Q: What chemical problem does this site on the Nonomuraea anti-sigma factor antagonist pose?

A: It is a largely helical surface where greasy leucines and valine lie among serines and arginines. A binder must cover the nonpolar parts while accommodating their polar, often positively charged neighbors. All structures and binding effects here are inferred by computation, not observed.

Q: The target sequence is: MAVHGALDLNTSPHLEHELAKVCRQQNPPLVIMDLSGVEFCDSSGLSSLVRVWRQIDHDGGALVLIGLHGTCERLLRRTGLLERIFPAHPTLAQAQDALTRAQR

The starting minibinder, our first baseline, is: SSARIDELRRAFERILASVTSPRVRARVRRLGEAILDYVREEPEARAQLRDPRGFRAQRRGFPAVLRELAAED

A model of the two together, with the target as the first chain:
Amino acid sequence: MAVHGALDLNTSPHLEHELAKVCRQQNPPLVIMDLSGVEFCDSSGLSSLVRVWRQIDHDGGALVLIGLHGTCERLLRRTGLLERIFPAHPTLAQAQDALTRAQR
Amino acid sequence: SSARIDELRRAFERILASVTSPRVRARVRRLGEAILDYVREEPEARAQLRDPRGFRAQRRGFPAVLRELAAED
């Protein structure tokens, strides 16, 4: 799923709403989140990403990121979340491969 | 500011106090420390710390991140 603009207090409910649709359509939910259109991410956006991850993880799925850059990348990298919770990949193909491995 | 950093730290300590698993507590503590370092060192996070609207967002959002990870099995 692709995310555009800012990931903040104003846009976080939309992200969570879109995730709910994916989770209803797919069991377990295997999600590639494209953040290439995200120019800004603050603490509100981060908390929403973690809630999204919790729902996916609870349902036995996997969440991977692509297109990570700028302030969003720095936030996730500096907090250590890229290494533990939100694996990021340079390309869609690599993200798809990672999800295939996670299924087994 | 130092006072606002201390406010975030106190919020994190309250969350840590509610965590009973030593393994989960250690993970949440590390995350909290990394967030405080990020807020102190990153220019954009420091700017948000100084702005009242930005700090209100940080005070709500960063503790929420810790709470989500504290609720982990």

What does the binder mutation F62Y do? Phe62, in helix 4, rests against target Ser43 and Leu46.

A: It outperforms the start in silico and becomes the baseline. Tyr62 keeps both contacts. Its hydroxyl may suit this partly polar spot, though no new hydrogen bond explains the gain.

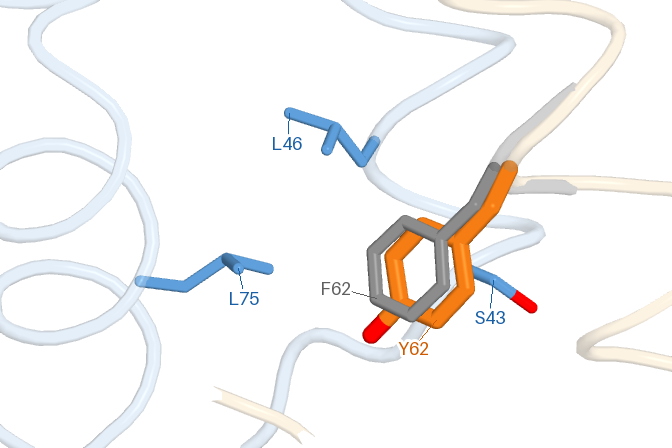
F62Y beside target Ser43, Leu46 and Leu75, with the old side chain gray, the new orange and target residues blue. Dashes in these pictures mark polar contacts in a single prediction; the text counts only contacts that most of the models share.

Q: And L31K? Leu31, in helix 2, sits against target Thr79.

A: Predicted binding is weaker, so leucine stays. Lys31 hydrogen-bonds to the backbone of target Gly80, which probably cannot repay the lost nonpolar packing.

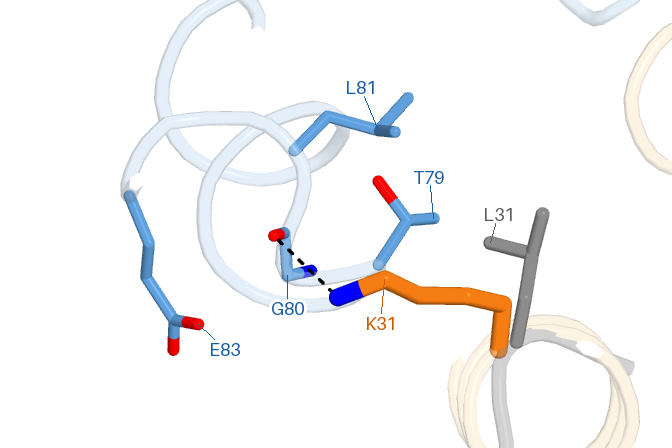
L31K near target Thr79, Gly80, Leu81 and Glu83.

Q: What about G61K/E68Q in helix 4? Gly61 grazes target Ser43 and Ser47; Glu68 lies against target Val50, Arg51 and Arg54, forming a salt bridge with Arg54.

A: The pair ranks far lower and is dropped. Lys61 presses on both serines, while Gln68 keeps the packing but trades the salt bridge for a backbone hydrogen bond. Crowding at 61 is plausible, but neither mutation is isolated.

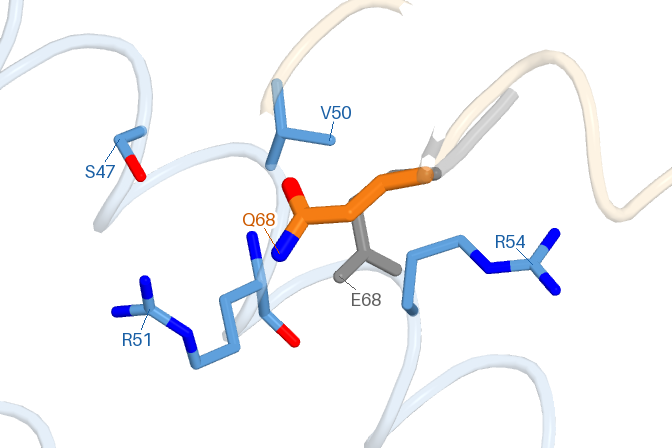
E68Q among target Ser47, Val50, Arg51 and Arg54.

Q: How does A34G/Y38F fare in helix 2? Ala34 contacts target Thr79, and Tyr38 meets target Leu75 and Arg78.

A: The predicted effect is positive, and both enter the baseline. Phe38 retains the ring's contacts, Gly34 only brushes the target, and binder Arg30 gains packing on target Gly80 and a salt bridge with Glu83. Trimming may let the helix settle better, though the credit cannot be divided.

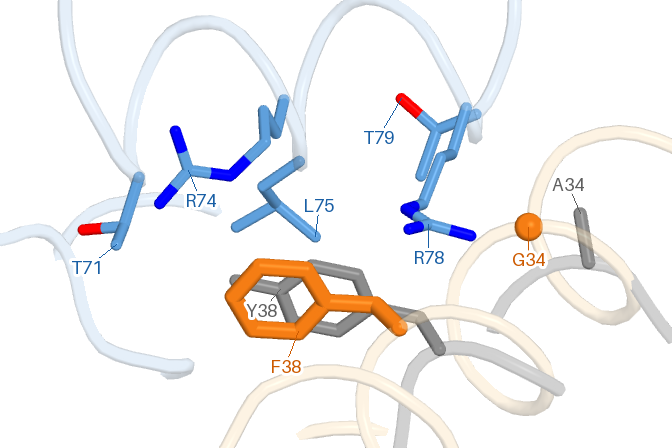
A34G/Y38F facing target Thr71, Leu75, Arg78 and Thr79.

Q: And I35L/E44Q? Ile35, in helix 2, skims target Leu46 and Thr79; Glu44, in helix 3, skims target Thr71.

A: Predicted binding is essentially unchanged, so the baseline stands. Leu35 meets target Thr79 and Gln44 meets target Phe40, perhaps just exchanging comparable contacts.

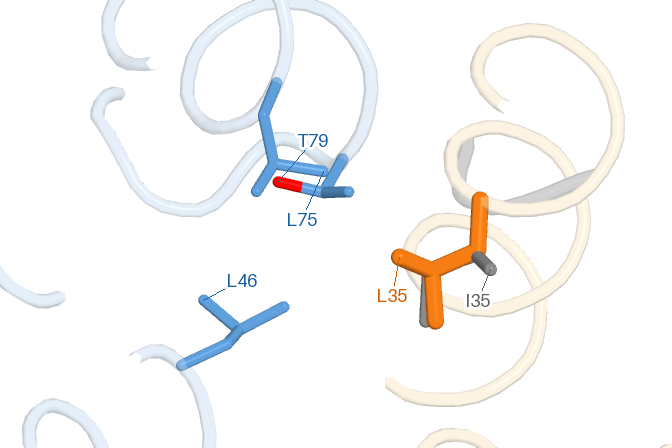
I35L near target Leu46, Leu75 and Thr79.

Q: What happens with R30S? In helix 2, Arg30 touches target Gly80, pairs with Glu83 and hydrogen-bonds to the Arg78 backbone.

A: This step underperforms in silico and is discarded. Ser30 makes no lasting target contact, presumably lacking both the reach and the charge.

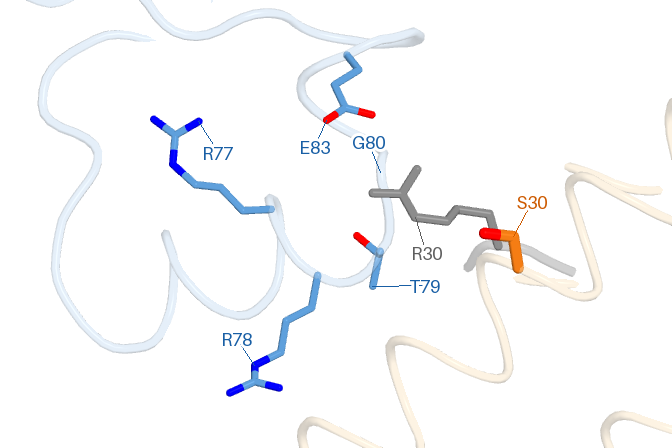
R30S near target Arg78, Gly80 and Glu83.

Q: And V19L, in a loop with no persistent target contact?

A: It ranks about level and is not adopted. Leu19 also stays off the interface, which likely explains the indifference.

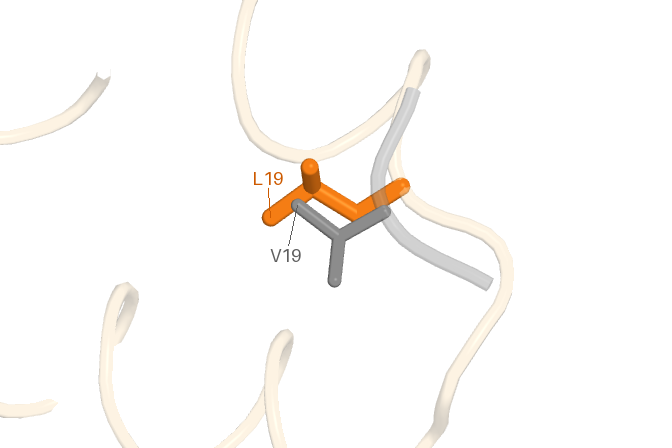
V19L, with no target residue close enough to draw.

Q: What of E68K? Glu68 still lies against target Val50, Arg51 and Arg54, now pairing with Arg51.

A: It is predicted to bind better and joins the baseline. Lys68 hydrogen-bonds to target Ser47 and has a backbone hydrogen bond with Arg54. Binder Gln48 and Gln58 also gain hydrogen bonds, to target Asp42 and Ser43 respectively. These may outweigh the lost salt bridge, so charge alone is a poor guide here.

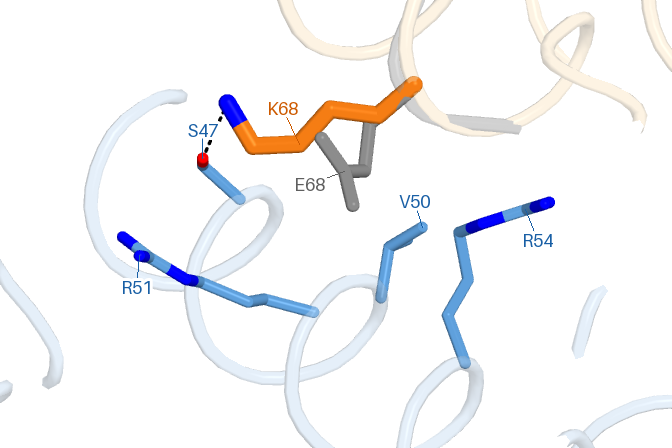
E68K among target Ser47, Val50, Arg51 and Arg54.

Q: And A57R/Q58E in helix 4? Ala57 grazes target Ser43, while Gln58 hydrogen-bonds to that serine's side chain and backbone.

A: The predicted effect is neutral, and neither is kept. Arg57 remains peripheral. Glu58 preserves both bonds, which may be why its closeness to the like-charged target Asp42 is tolerated.

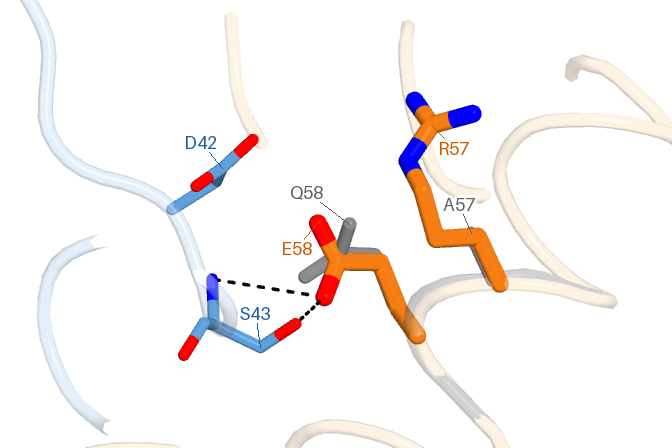
A57R/Q58E beside target Asp42 and Ser43.

Q: How about D37A? Asp37, in helix 2, only brushes target Arg78.

A: The ranking hardly moves, and aspartate stays. Ala37 is equally marginal, while binder Glu41 gains a salt bridge with that arginine, possibly compensating.

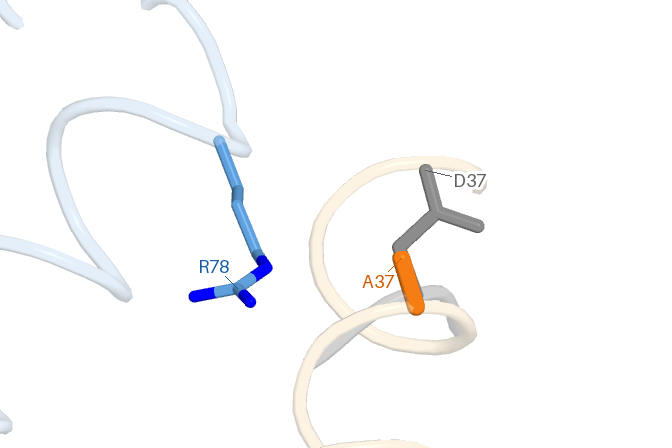
D37A beside target Arg78.

Q: And L69N? Leu69, in helix 4, lightly touches target Val50, Trp53, Arg54 and Leu81.

A: Predicted binding is far weaker, so it is rejected. No reliable pose emerges. A polar amide probably suits this mostly greasy patch poorly, and the leucine may also support the binder's fold.

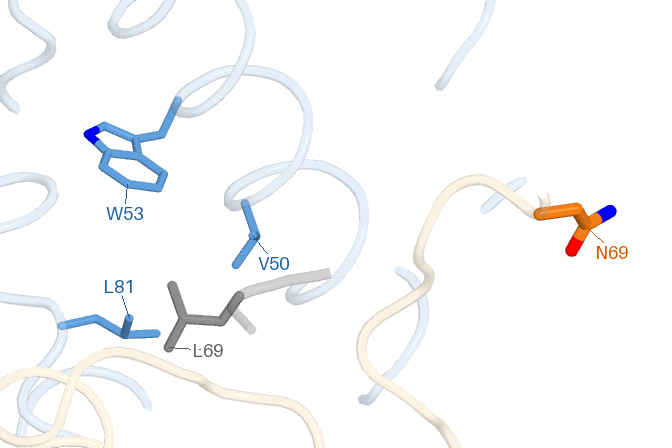
L69N, laid onto the baseline pose, near target Val50, Trp53 and Leu81.

Q: What about E44Q/L69Q? Besides Leu69's light contacts, binder Glu44 now rests on target Phe40 and hydrogen-bonds to Thr71.

A: The pair underperforms badly in silico and is dropped, with its placement uncertain. E44Q was tolerated alongside I35L, so suspicion falls on another amide at 69.

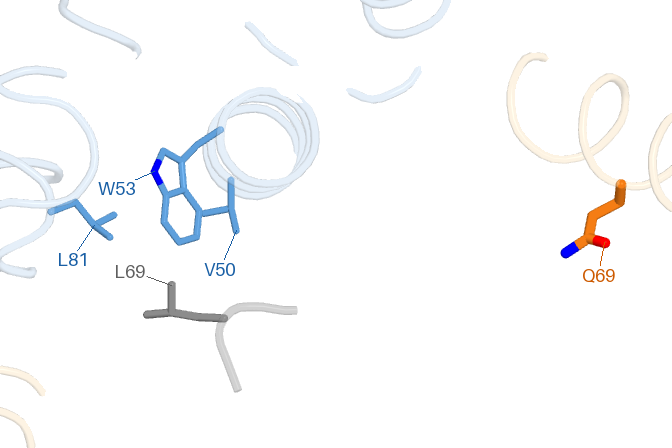
L69Q, laid onto the baseline pose, near target Val50, Trp53 and Leu81.

Q: And F38V/Q48H? Phe38 spans target Thr71, Leu75 and Arg78; Gln48, in helix 3, hydrogen-bonds to target Asp42.

A: The predicted effect is strongly negative, so both are discarded. Val38 reaches only target Leu75, and His48 exchanges the hydrogen bond for contact with target Phe40. Either loss could matter.

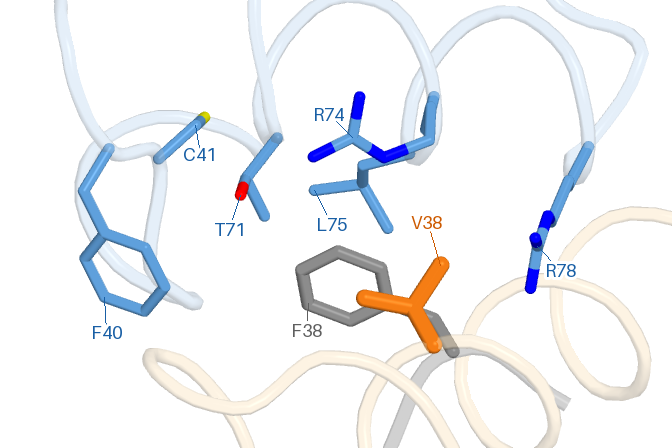
F38V near target Thr71, Leu75 and Arg78.

Q: How does G34T/K68L do? Gly34 skims target Arg78 and Thr79; Lys68 has its hydrogen bonds with target Ser47 and Arg54.

A: It ranks much lower and is not kept. Thr34 presses against target Arg78 and Thr79, while binder Arg30 loses its hold on target Arg78 and Gly80. Leu68 rests on target Val50, Arg51 and Arg54 but cannot bond to Ser47. Both bulk at 34 and lost polarity at 68 are plausible causes.

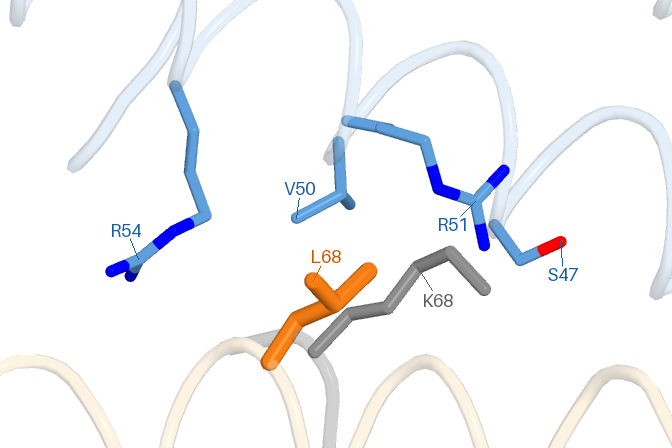
K68L among target Ser47, Val50, Arg51 and Arg54.

Q: And G34A/F38Y, restoring the starting residues? Gly34 lies near target Arg78 and Thr79, and Phe38 covers target Thr71, Leu75 and Arg78.

A: It is predicted to bind far worse, leaving the baseline intact. Ala34 meets target Thr79, and Tyr38 contacts target Arg74 instead of Thr71. Binder Arg30 again loses those two contacts, hinting that added bulk displaces helix 2, though the mutations remain unseparated.

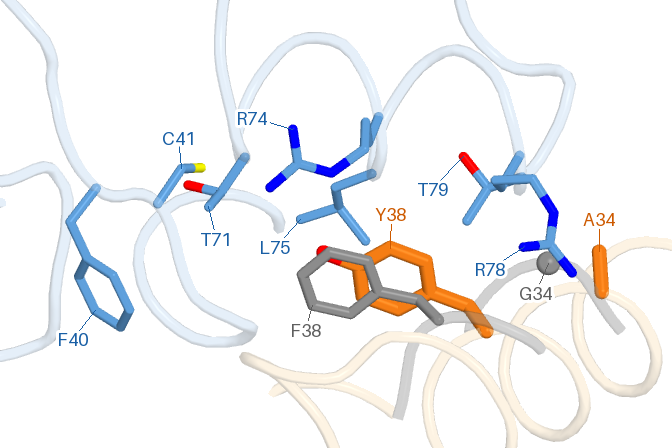
G34A/F38Y facing target Thr71, Arg74, Leu75, Arg78 and Thr79.

Q: What does G61W do? Gly61 just grazes target Ser43.

A: It ranks far lower and is rejected, with no dependable binding arrangement. There is probably no room for a large side chain, which would also fit the earlier step containing Lys61.

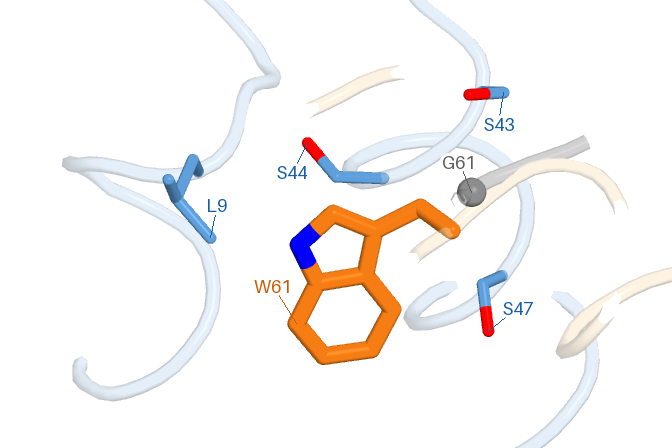
G61W near target Leu9, Ser43, Ser44 and Ser47.

Q: And I35A? In this baseline, Ile35 sits against target Leu46.

A: The predicted effect is negative, so isoleucine stays. Ala35 loses that contact and merely brushes target Thr79. Since leucine was tolerated in a paired step, nonpolar bulk seems more important than exact shape.

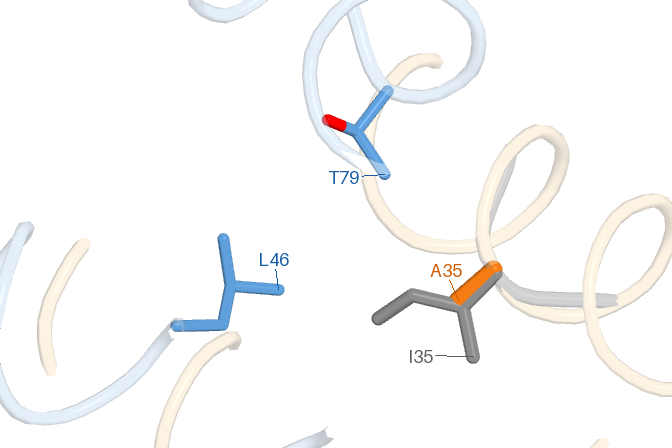
I35A near target Leu46 and Thr79.

Q: What about E41L/L69K? Glu41, in helix 2, skims target Arg78, and Leu69 borders target Val50, Trp53, Arg54 and Leu81.

A: Predicted binding is much weaker, no trustworthy pose appears, and both are dropped. Lysine fits the pattern of polar residues faring poorly at 69, although E41L may contribute.

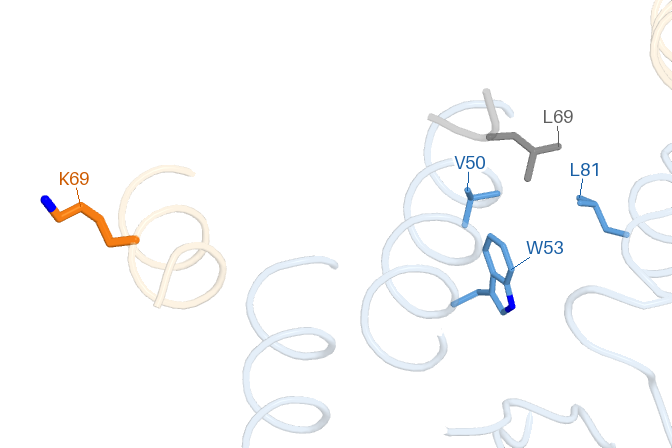
L69K, laid onto the baseline pose, near target Val50, Trp53 and Leu81.

Q: And F38L, where the ring covers target Thr71, Leu75 and Arg78?

A: It underperforms by a wide margin in silico, so phenylalanine stays. Like valine, Leu38 contacts only target Leu75. Greasiness alone seems insufficient without the ring's breadth.

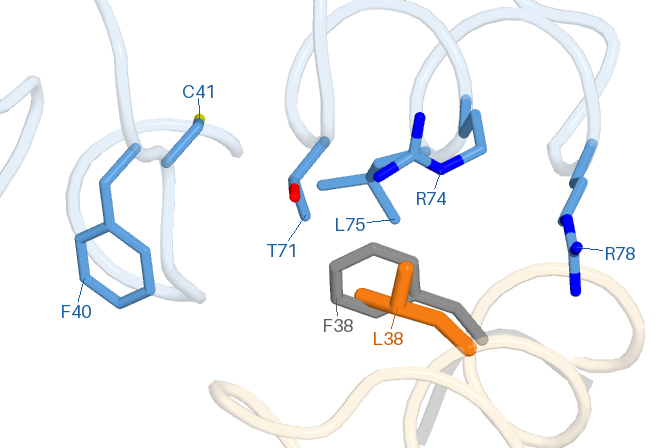
F38L near target Thr71, Leu75 and Arg78.

Q: Which design comes out best overall?

A: The one carrying A34G/Y38F/F62Y/E68K. It ranks far higher than the start, and its interface is confidently predicted.

Its sequence is: SSARIDELRRAFERILASVTSPRVRARVRRLGEGILDFVREEPEARAQLRDPRGFRAQRRGYPAVLRKLAAED

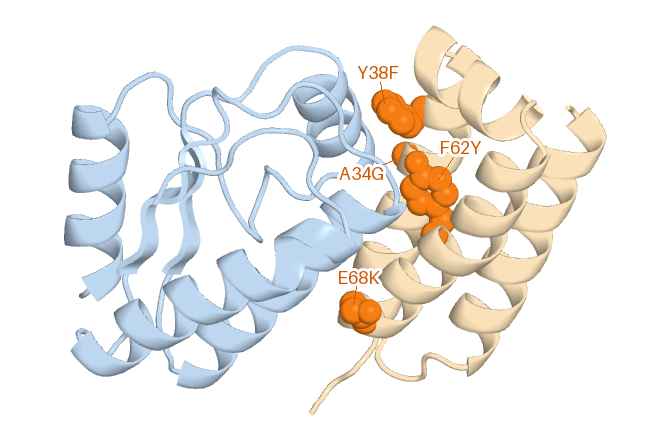
The final complex, with the target pale blue, the binder pale orange and side chains that differ from the start as orange spheres.

Q: So what does this target want from a binder?

A: The predictions favor nonpolar packing edged with polar contacts. In binder helix 2, that means Phe38 across target Thr71, Leu75 and Arg78, Leu31 against target Thr79 and Leu81, and a sizable aliphatic residue at 35 near target Leu46. Glycine at 34 is favored together with Phe38, and the long, positive Arg30 reaches target Glu83 and nearby backbone.

In helix 4, they favor Tyr62 by target Ser43, Lys68 bonding to target Ser47, glycine at 61 and leucine at 69, despite the light contacts of those last two. Binder Glu42, pairing with target Arg74 and Arg78, and Val65, against target Leu46 and Ser47, also line the interface but are never varied.

The predictions argue against polar residues at 69, lysine at 31, shortening 30 or 35, losing the ring at 38, and bulk at 61 or, less certainly, at 34.